# Designing a minibinder for an iron-sulfur cluster assembly protein

The starting design is a 90-residue minibinder that lays its first strand alongside a strand of its target, an iron-sulfur cluster assembly accessory protein from Sulfobacillus.

Target sequence: MAMNLVITPEAEEALSRLAENKRADYVRIAAAQTCGCGSIGYRMHWEEERSPDDAVVEARGLALLVDPDSQPHLDGGIIDYKKSELSEGFFISNPNAPQGGCGCGGH

Starting design: NKKKDENIYIVNDPFGGTMTFFLSDEDINEKDFESEYDILSVLLDIFIELKKNGYDFDKVYKKLSKKYSKKKLRFIKKVLKKLKKKYLSQ

The predicted pose of the binder on its target:
């Protein structure tokens, strides 16, 4: 399964730096809808294990894994790297991601 | 070399703002949370409250203390401490 995920030059450079301190074989990107109508949030972390159901995206010496539940939130998305007032880090957006209504609670 | 802050959380507010949190495994006691959704939701609340309150970290903590359990407040306190340290250093 191929995912359409754009990785900007800035993000490629940041992933390159992450790969220099490689902690595991994979980096998993998990996506979940957040409370407060804030849209989709993401977690990136080192992962030792891959499932056959994971989508794999290759970037600058890293294999990024996206589980089936997260794939709809990332397919067609953009990974960027930016500085802001209180934060320097990855910026993930997907203009085509499904938007749910405001809901807090449950899984 | 460095063994801290290996978890990267990214939250987006409804108005297009984004905040990235770099957290260690020691910062997160997963027993205090039901899911990744739960963690991300708390982080989003921190981001939104900081913006609403002009990055007044004490005021934000006070407001969030009315909403969250003691276990989650320990996490929130750790996150705010890290952000305050970063903010004051720049």
């Amino acid at each position: 399964m191929a995912m359409n995920l754009v990785i900007t030059p800035e993000a490629e450079e940041a992933l390159s730096r992450l790969a220099e301190n490689k902690r595991a074989d994979y980096v998993r990107i998990a996506a979940a809808q957040t409370c407060g109508c804030g849209s989709i949030g993401y977690r990136m972390h080192w992962e030792e294990e891959r499932s056959p159901d994971d989508a794999v995206v290759e970037a600058r010496g890293l294999a990024l894994l996206v589980d089936p539940d997260s794939q709809p939130h990332l397919d067609g998305g953009i990974i960027d790297y930016k500085k802001s007032e209180l934060s320097e880090g990855f910026f993930i957006s997907n203009p085509n991601a499904p938007q749910g209504g405001c809901g807090c609670g449950g899984h | 070399n460095k063994k801290k802050d290996e978890n990267i959380y990214i939250v987006n507010d409804p108005f297009g703002g984004t905040m990235t949190f770099f957290l260690s495994d020691e910062d997160i006691n997963e027993k205090d949370f039901e899911s990744e959704y739960d963690i991300l939701s708390v982080l989003l609340d921190i981001f939104i409250e900081l913006k609403k309150n002009g990055y007044d970290f004490d005021k934000v903590y006070k407001k969030l203390s009315k909403k969250y359990s003691k276990k989650k407040l320990r996490f929130i306190k750790k996150v705010l401490k890290k952000l305050k340290k970063k903010y004051l250093s720049q």

Binder I8 and I10 form backbone hydrogen bonds with target M44 and Y42. The binder's second strand covers the target from L86 to F91, while its first helix meets target Q33 to C35, G41 and R43.

All structures and binding outcomes here are computed predictions, untested by experiment. Each round makes substitutions in the parent sequence, the best design so far.

## Round 1: I10V+L40R

Binder I10, in the first strand, rests against target Y42, F90 and I92. Binder L40, in the first helix, lies over target G41. Is I10V+L40R likely to harm binding?

Yes, it is predicted to be very harmful, and the parent stays. No reliable bound arrangement emerges. A smaller strand residue may leave a gap, or arginine may fit poorly over the glycine, but the two effects cannot be separated.

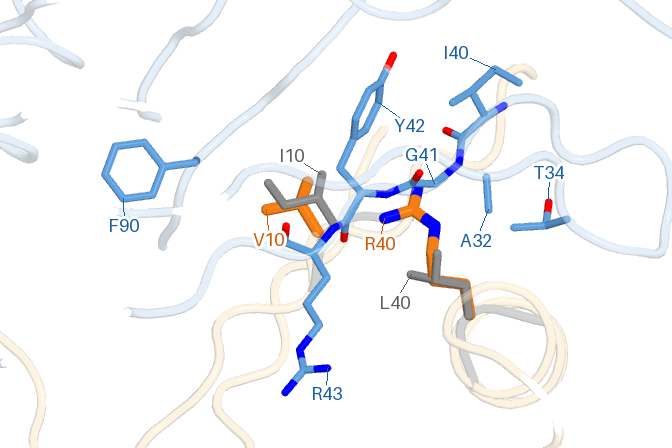
I10V+L40R is laid onto the earlier design's pose near target G41, Y42 and F90, with old side chains gray, new ones orange and target residues blue. Here and below, any dashes link polar atoms that lie close in one sampled model; the discussion ignores those that don't recur across predictions.

## Round 2: E6L+E36D

Binder loop residue E6 only grazes target R23 and M44 to W46. Binder E36, in the first helix, leans on target R43 and forms a salt bridge with it. Does E6L+E36D impair predicted binding?

No, it improves it, and both substitutions enter the parent sequence. L6 settles against target L18, V27, H45 and W46, while D36 keeps the salt bridge. Leucine plausibly suits this largely hydrophobic patch better than glutamate, although neither substitution is tested alone.

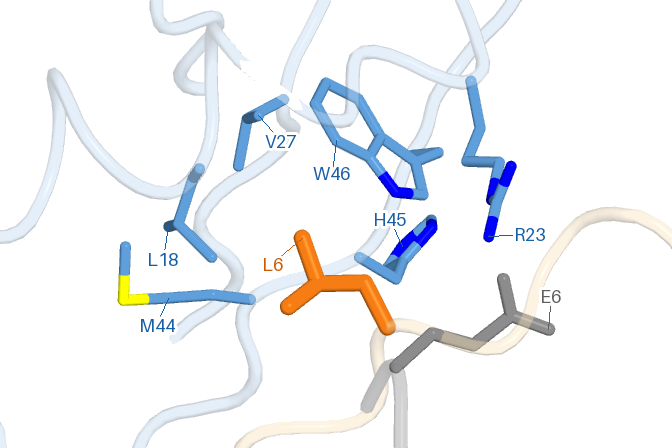
E6L is shown with target L18, V27, H45 and W46.

## Round 3: F22N+Y87K

Binder F22, in the second strand, touches target G89, and binder Y87, in the third helix, touches target L86. Does F22N+Y87K bring stronger binding than the parent sequence?

No, predicted binding roughly matches it, so the parent stays. N22 hydrogen-bonds to the backbone of target E88. K87 still touches target L86 and adds a salt bridge to target E85. These polar contacts may simply offset the loss of the aromatic rings.

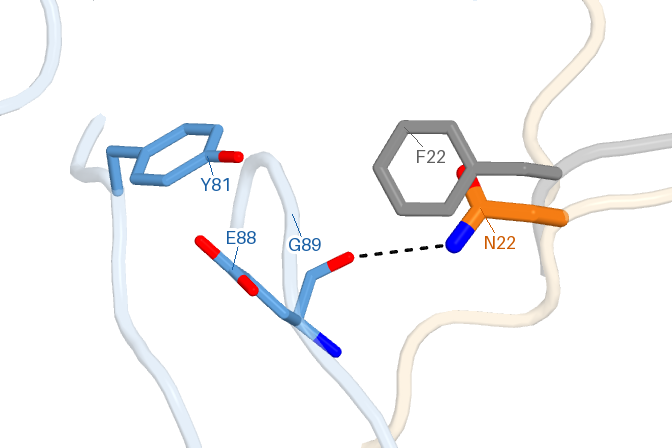
F22N is shown with target E88 and G89.

## Round 4: D5N

Binder loop residue D5 forms a salt bridge with target R23. Would D5N be a predicted gain or loss for binding?

Neither, and D5 stays. The uncharged asparagine only brushes target R23, which suggests that the salt bridge contributes little.

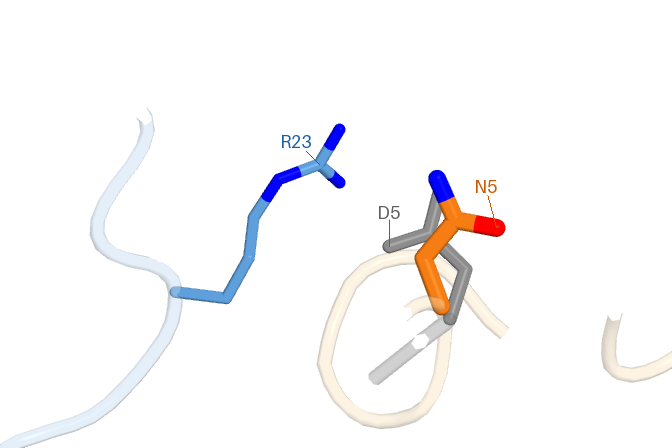
D5N is shown beside target R23.

## Round 5: I8T

Binder I8, in the first strand, pairs with the backbone of target M44 and lies against target M44 and F90. Does I8T make the binder stickier in the model?

No, it is about equally sticky, and I8 stays. Threonine gives up the side-chain packing but keeps the backbone pairing. Both residues are beta-branched and suit strands, so the pairing may be what matters here.

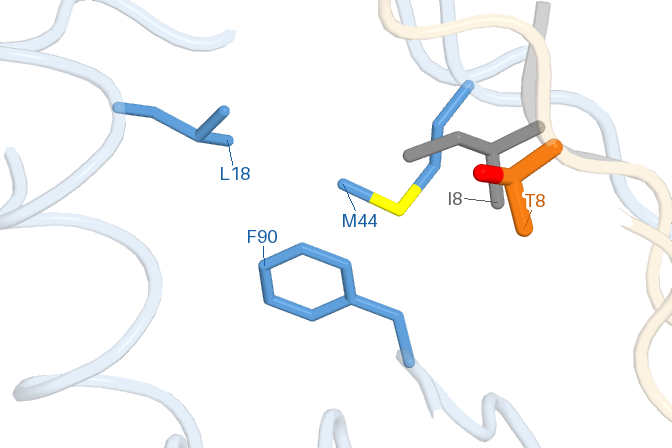
I8T is shown with target L18, M44 and F90.

## Round 6: Y87K

Binder Y87 rests on target L86. Is Y87K alone likely to harm binding?

No, it is likely neutral, and the parent is unchanged. Lysine again touches target L86 and forms a salt bridge with target E85. Its long carbon chain can probably stand in for the ring.

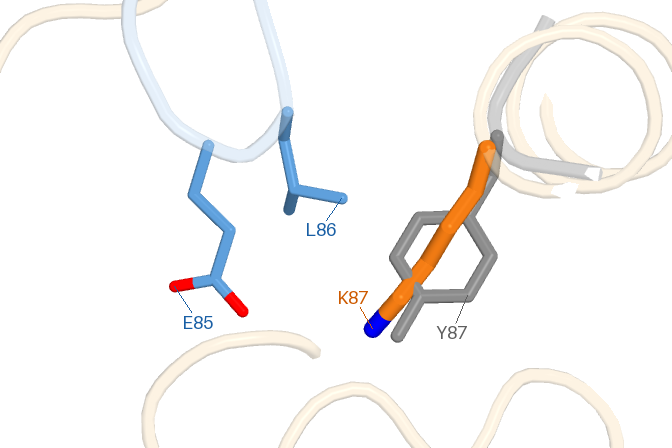
Y87K is shown with target E85 and L86.

## Round 7: T20A+Y87K

Binder T20, in the second strand, touches target G89 and hydrogen-bonds to the backbone of target F90. Binder Y87 lies on target L86. Does T20A+Y87K impair predicted binding?

Yes, it does, and the pair is dropped. A20 lacks the hydroxyl for that bond and meets target F91 instead, while K87 behaves as before. Binder I10 loses touch with target F90, as does binder L40 with target Y42. Since Y87K alone is neutral, T20A appears costly in this combination.

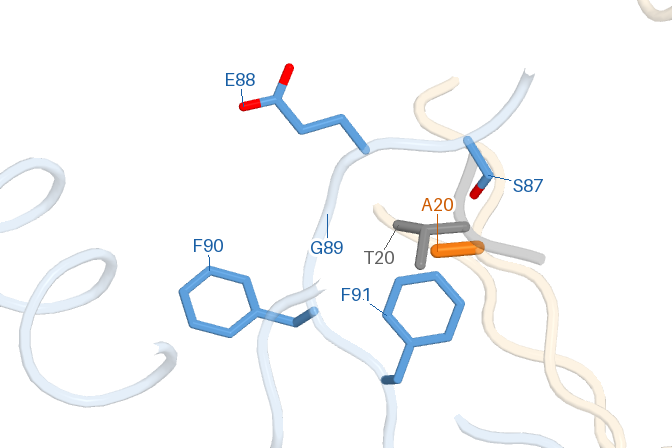
T20A is shown with target G89, F90 and F91.

## Round 8: K4P+T20A

Binder loop residue K4 skims target W46 to E48, and binder T20 contacts target G89 and F90. Does K4P+T20A bring stronger binding than the parent sequence?

No, predicted binding is about level, and the parent stays. P4 makes no lasting contact, and A20 again meets target F91. The effect of T20A seems to depend on the substitution that accompanies it.

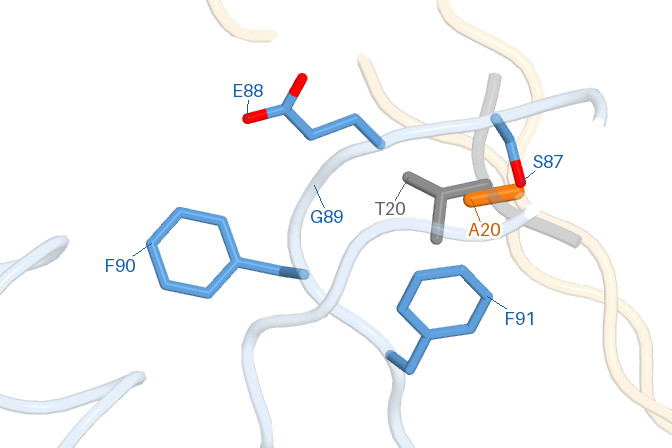
T20A is shown with target S87 to F91.

## Round 9: N12F

Binder N12, in the first strand, hydrogen-bonds through its backbone to target S39 and through its side chain to the backbone of target I40. Would N12F be a predicted gain or loss?

A large loss, so N12 stays. Phenylalanine keeps the S39 bond and presses against target Y42 and I92, but cannot bond to target I40. The site probably needs a compact polar group to satisfy the target's backbone.

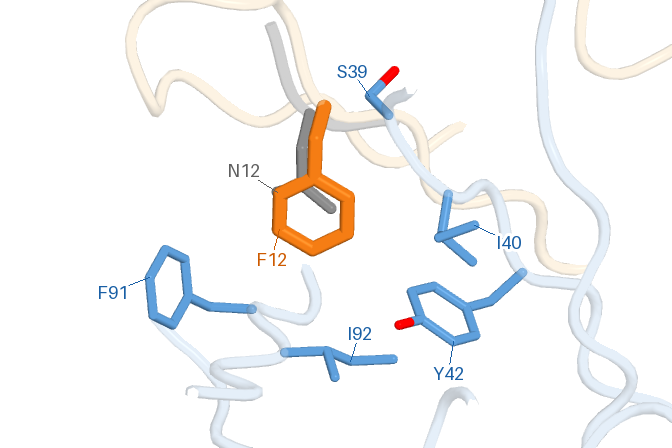
N12F is shown with target S39, I40, Y42 and I92.

## Round 10: D5Y+S41I

Binder D5 pairs with target R23. Binder S41, in the first helix, hydrogen-bonds to the backbone of target C35. Does D5Y+S41I make the binder stickier in the model?

No, it is far less sticky, and both are discarded. Y5 lies against target W46, while I41 makes only glancing contact with target T34. D5N loses the salt bridge harmlessly, so the bulk of either new side chain, or the missing serine hydroxyl, is a likelier cause.

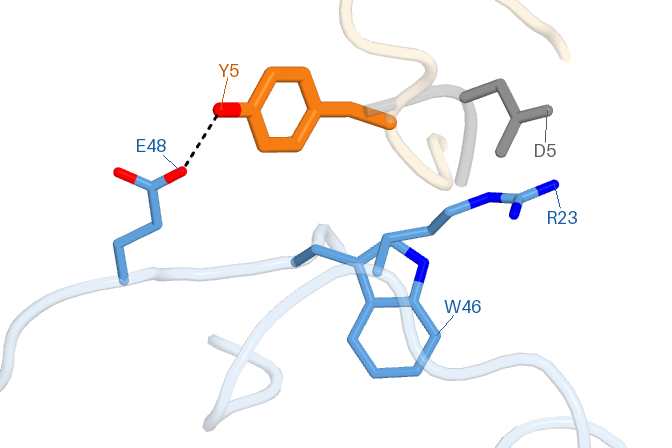
D5Y is shown with target R23, W46 and E48.

## Round 11: T20A+F22N

Binder T20 and F22 both touch target G89, and T20 also bonds to the backbone of target F90. Is T20A+F22N likely to harm binding?

No, it is likely beneficial, and both join the parent sequence. A20 meets target F91, and N22 has no lasting contact. Binder I10 shifts from target F90 to F91, and binder N12 gains a bond to the backbone of target I92. Similar shifts occur in rounds without improvement, so the contacts do not fully explain this gain.

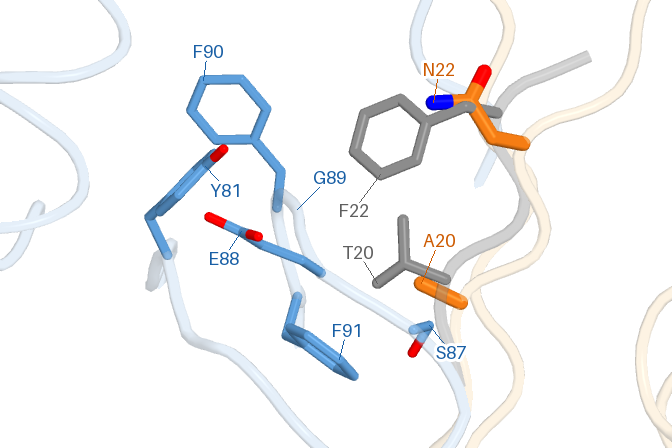
T20A+F22N is shown with target E88, G89, F90 and F91.

## Round 12: I10E+D13V

In the first strand, binder I10 sits among target Y42, F91 and I92, while binder D13 grazes target S39. Does I10E+D13V impair predicted binding?

Yes, severely, and the parent stays. E10 keeps its neighbours and bonds to the backbone of target I92, while binder N12 loses its own bond there. V13 makes no persistent contact. Placing a charge among hydrophobic residues is a plausible cause, though D13V may contribute.

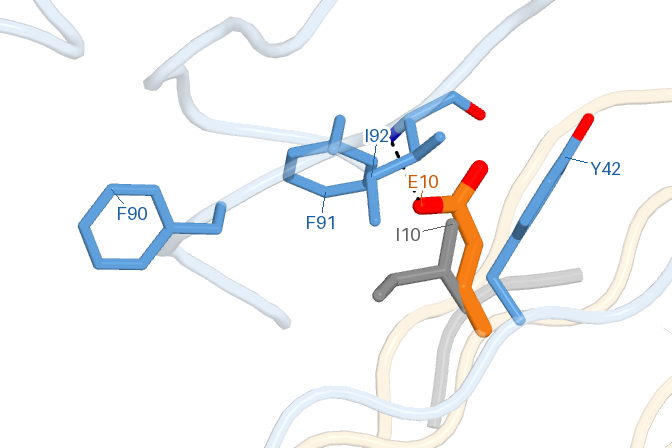
I10E is shown with target Y42, F91 and I92.

## Round 13: Y9L

Binder Y9, in the first strand, lies against target R43 and hydrogen-bonds to it. Does Y9L bring stronger binding than the parent sequence?

No, predicted binding weakens greatly, and Y9 stays. Leucine still touches target R43, but without the hydrogen bond. The loss could reflect the missing hydroxyl or the missing ring.

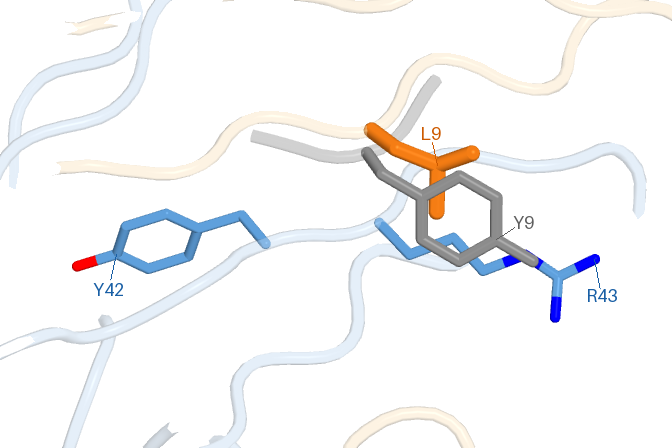
Y9L is shown with target Y42 and R43.

## Round 14: K86W

Binder K86, in the third helix, touches target L86. Would K86W be a predicted gain or loss?

Neither, so K86 stays. Tryptophan spreads over target K83 and L86 to E88 and bonds to the backbone of target S84. This loop may be too flexible or exposed to reward the extra contact.

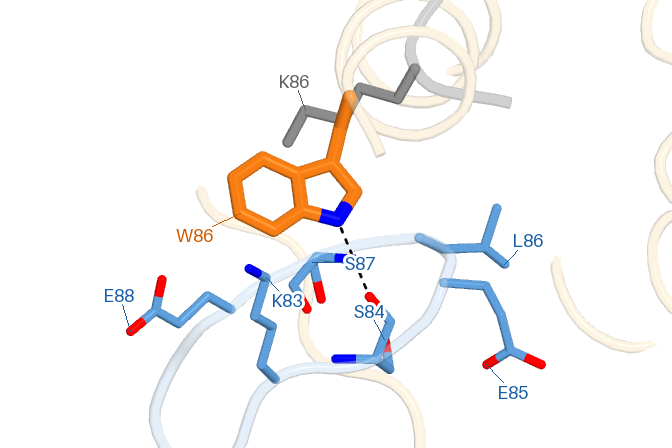
K86W is shown with target K83 to E88.

## Round 15: Y9F

Binder Y9 offers target R43 both a ring and a hydrogen bond. Does Y9F make the binder stickier in the model?

No, it is about equally sticky, and Y9 stays. Phenylalanine keeps the packing and loses the bond. Together with Y9L, this points to the aromatic ring, whose flat face can interact favorably with arginine's positive charge.

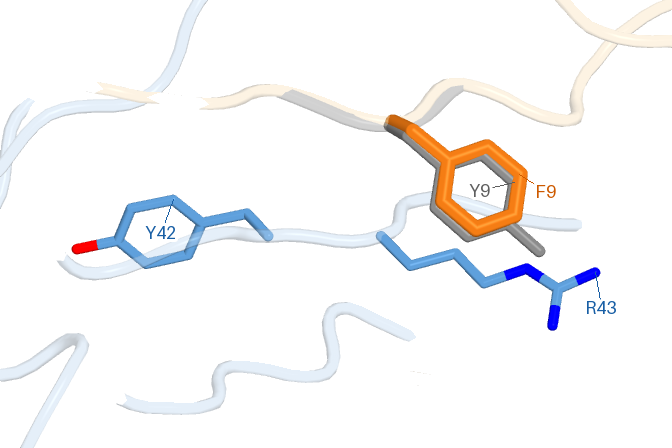
Y9F is shown with target Y42 and R43.

## Round 16: Y37K

Binder Y37, in the first helix, covers target A32, Q33 and T34. Is Y37K likely to harm binding?

No, it is likely beneficial, and K37 is kept. Lysine touches only target A32, while binder S41 regains a bond to the backbone of target C35 that disappeared in round 11. Removing the ring may let the helix settle better, although the same bond returns with K86W without a gain.

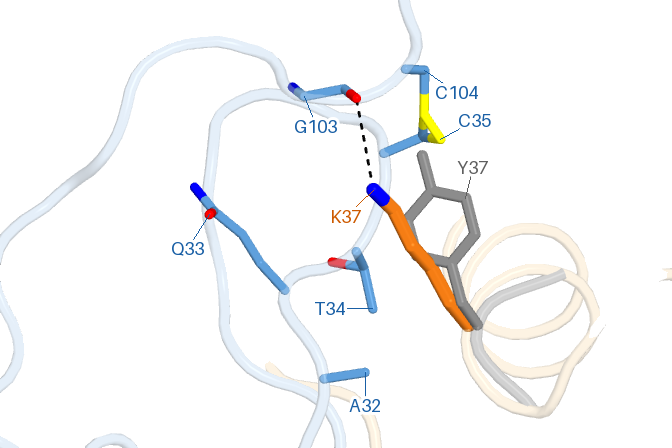
Y37K is shown with target A32, Q33, T34 and C35.

## The final design

The best design carries E6L+T20A+F22N+E36D+Y37K. It is predicted to bind far better than the start, with a confidently modelled interface.

Final sequence: NKKKDLNIYIVNDPFGGTMAFNLSDEDINEKDFESDKDILSVLLDIFIELKKNGYDFDKVYKKLSKKYSKKKLRFIKKVLKKLKKKYLSQ

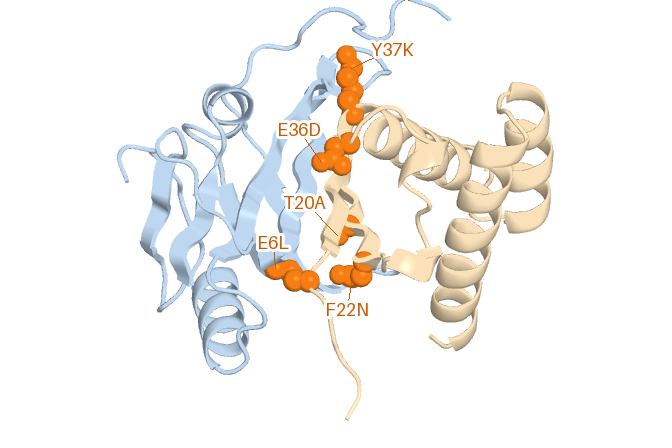
The final complex shows the target in pale blue and the binder in pale orange, with side chains that differ from the start as orange spheres.

## What this target wants

The predictions favor a binder strand that pairs with target Y42 and M44 through binder positions 10 and 8. Along it, they favor an aromatic ring at position 9 against target R43 and asparagine at 12 for the target's backbone. Isoleucine at 10 and leucine at 6 suit their hydrophobic surroundings, though that evidence comes from paired substitutions.

In the binder's first helix, the favored design has an acid at 36 facing target R43, lysine at 37, leucine at 40 over target G41 and serine at 41 beside target C35. In the second strand, alanine at 20 and asparagine at 22 are favored as a pair.

The models argue against leucine at binder position 9 and phenylalanine at 12. Less certainly, they warn against a charge at 10 or 40 and added bulk at 41. Extra contacts with the target loop around E85 and L86 bring no predicted gain.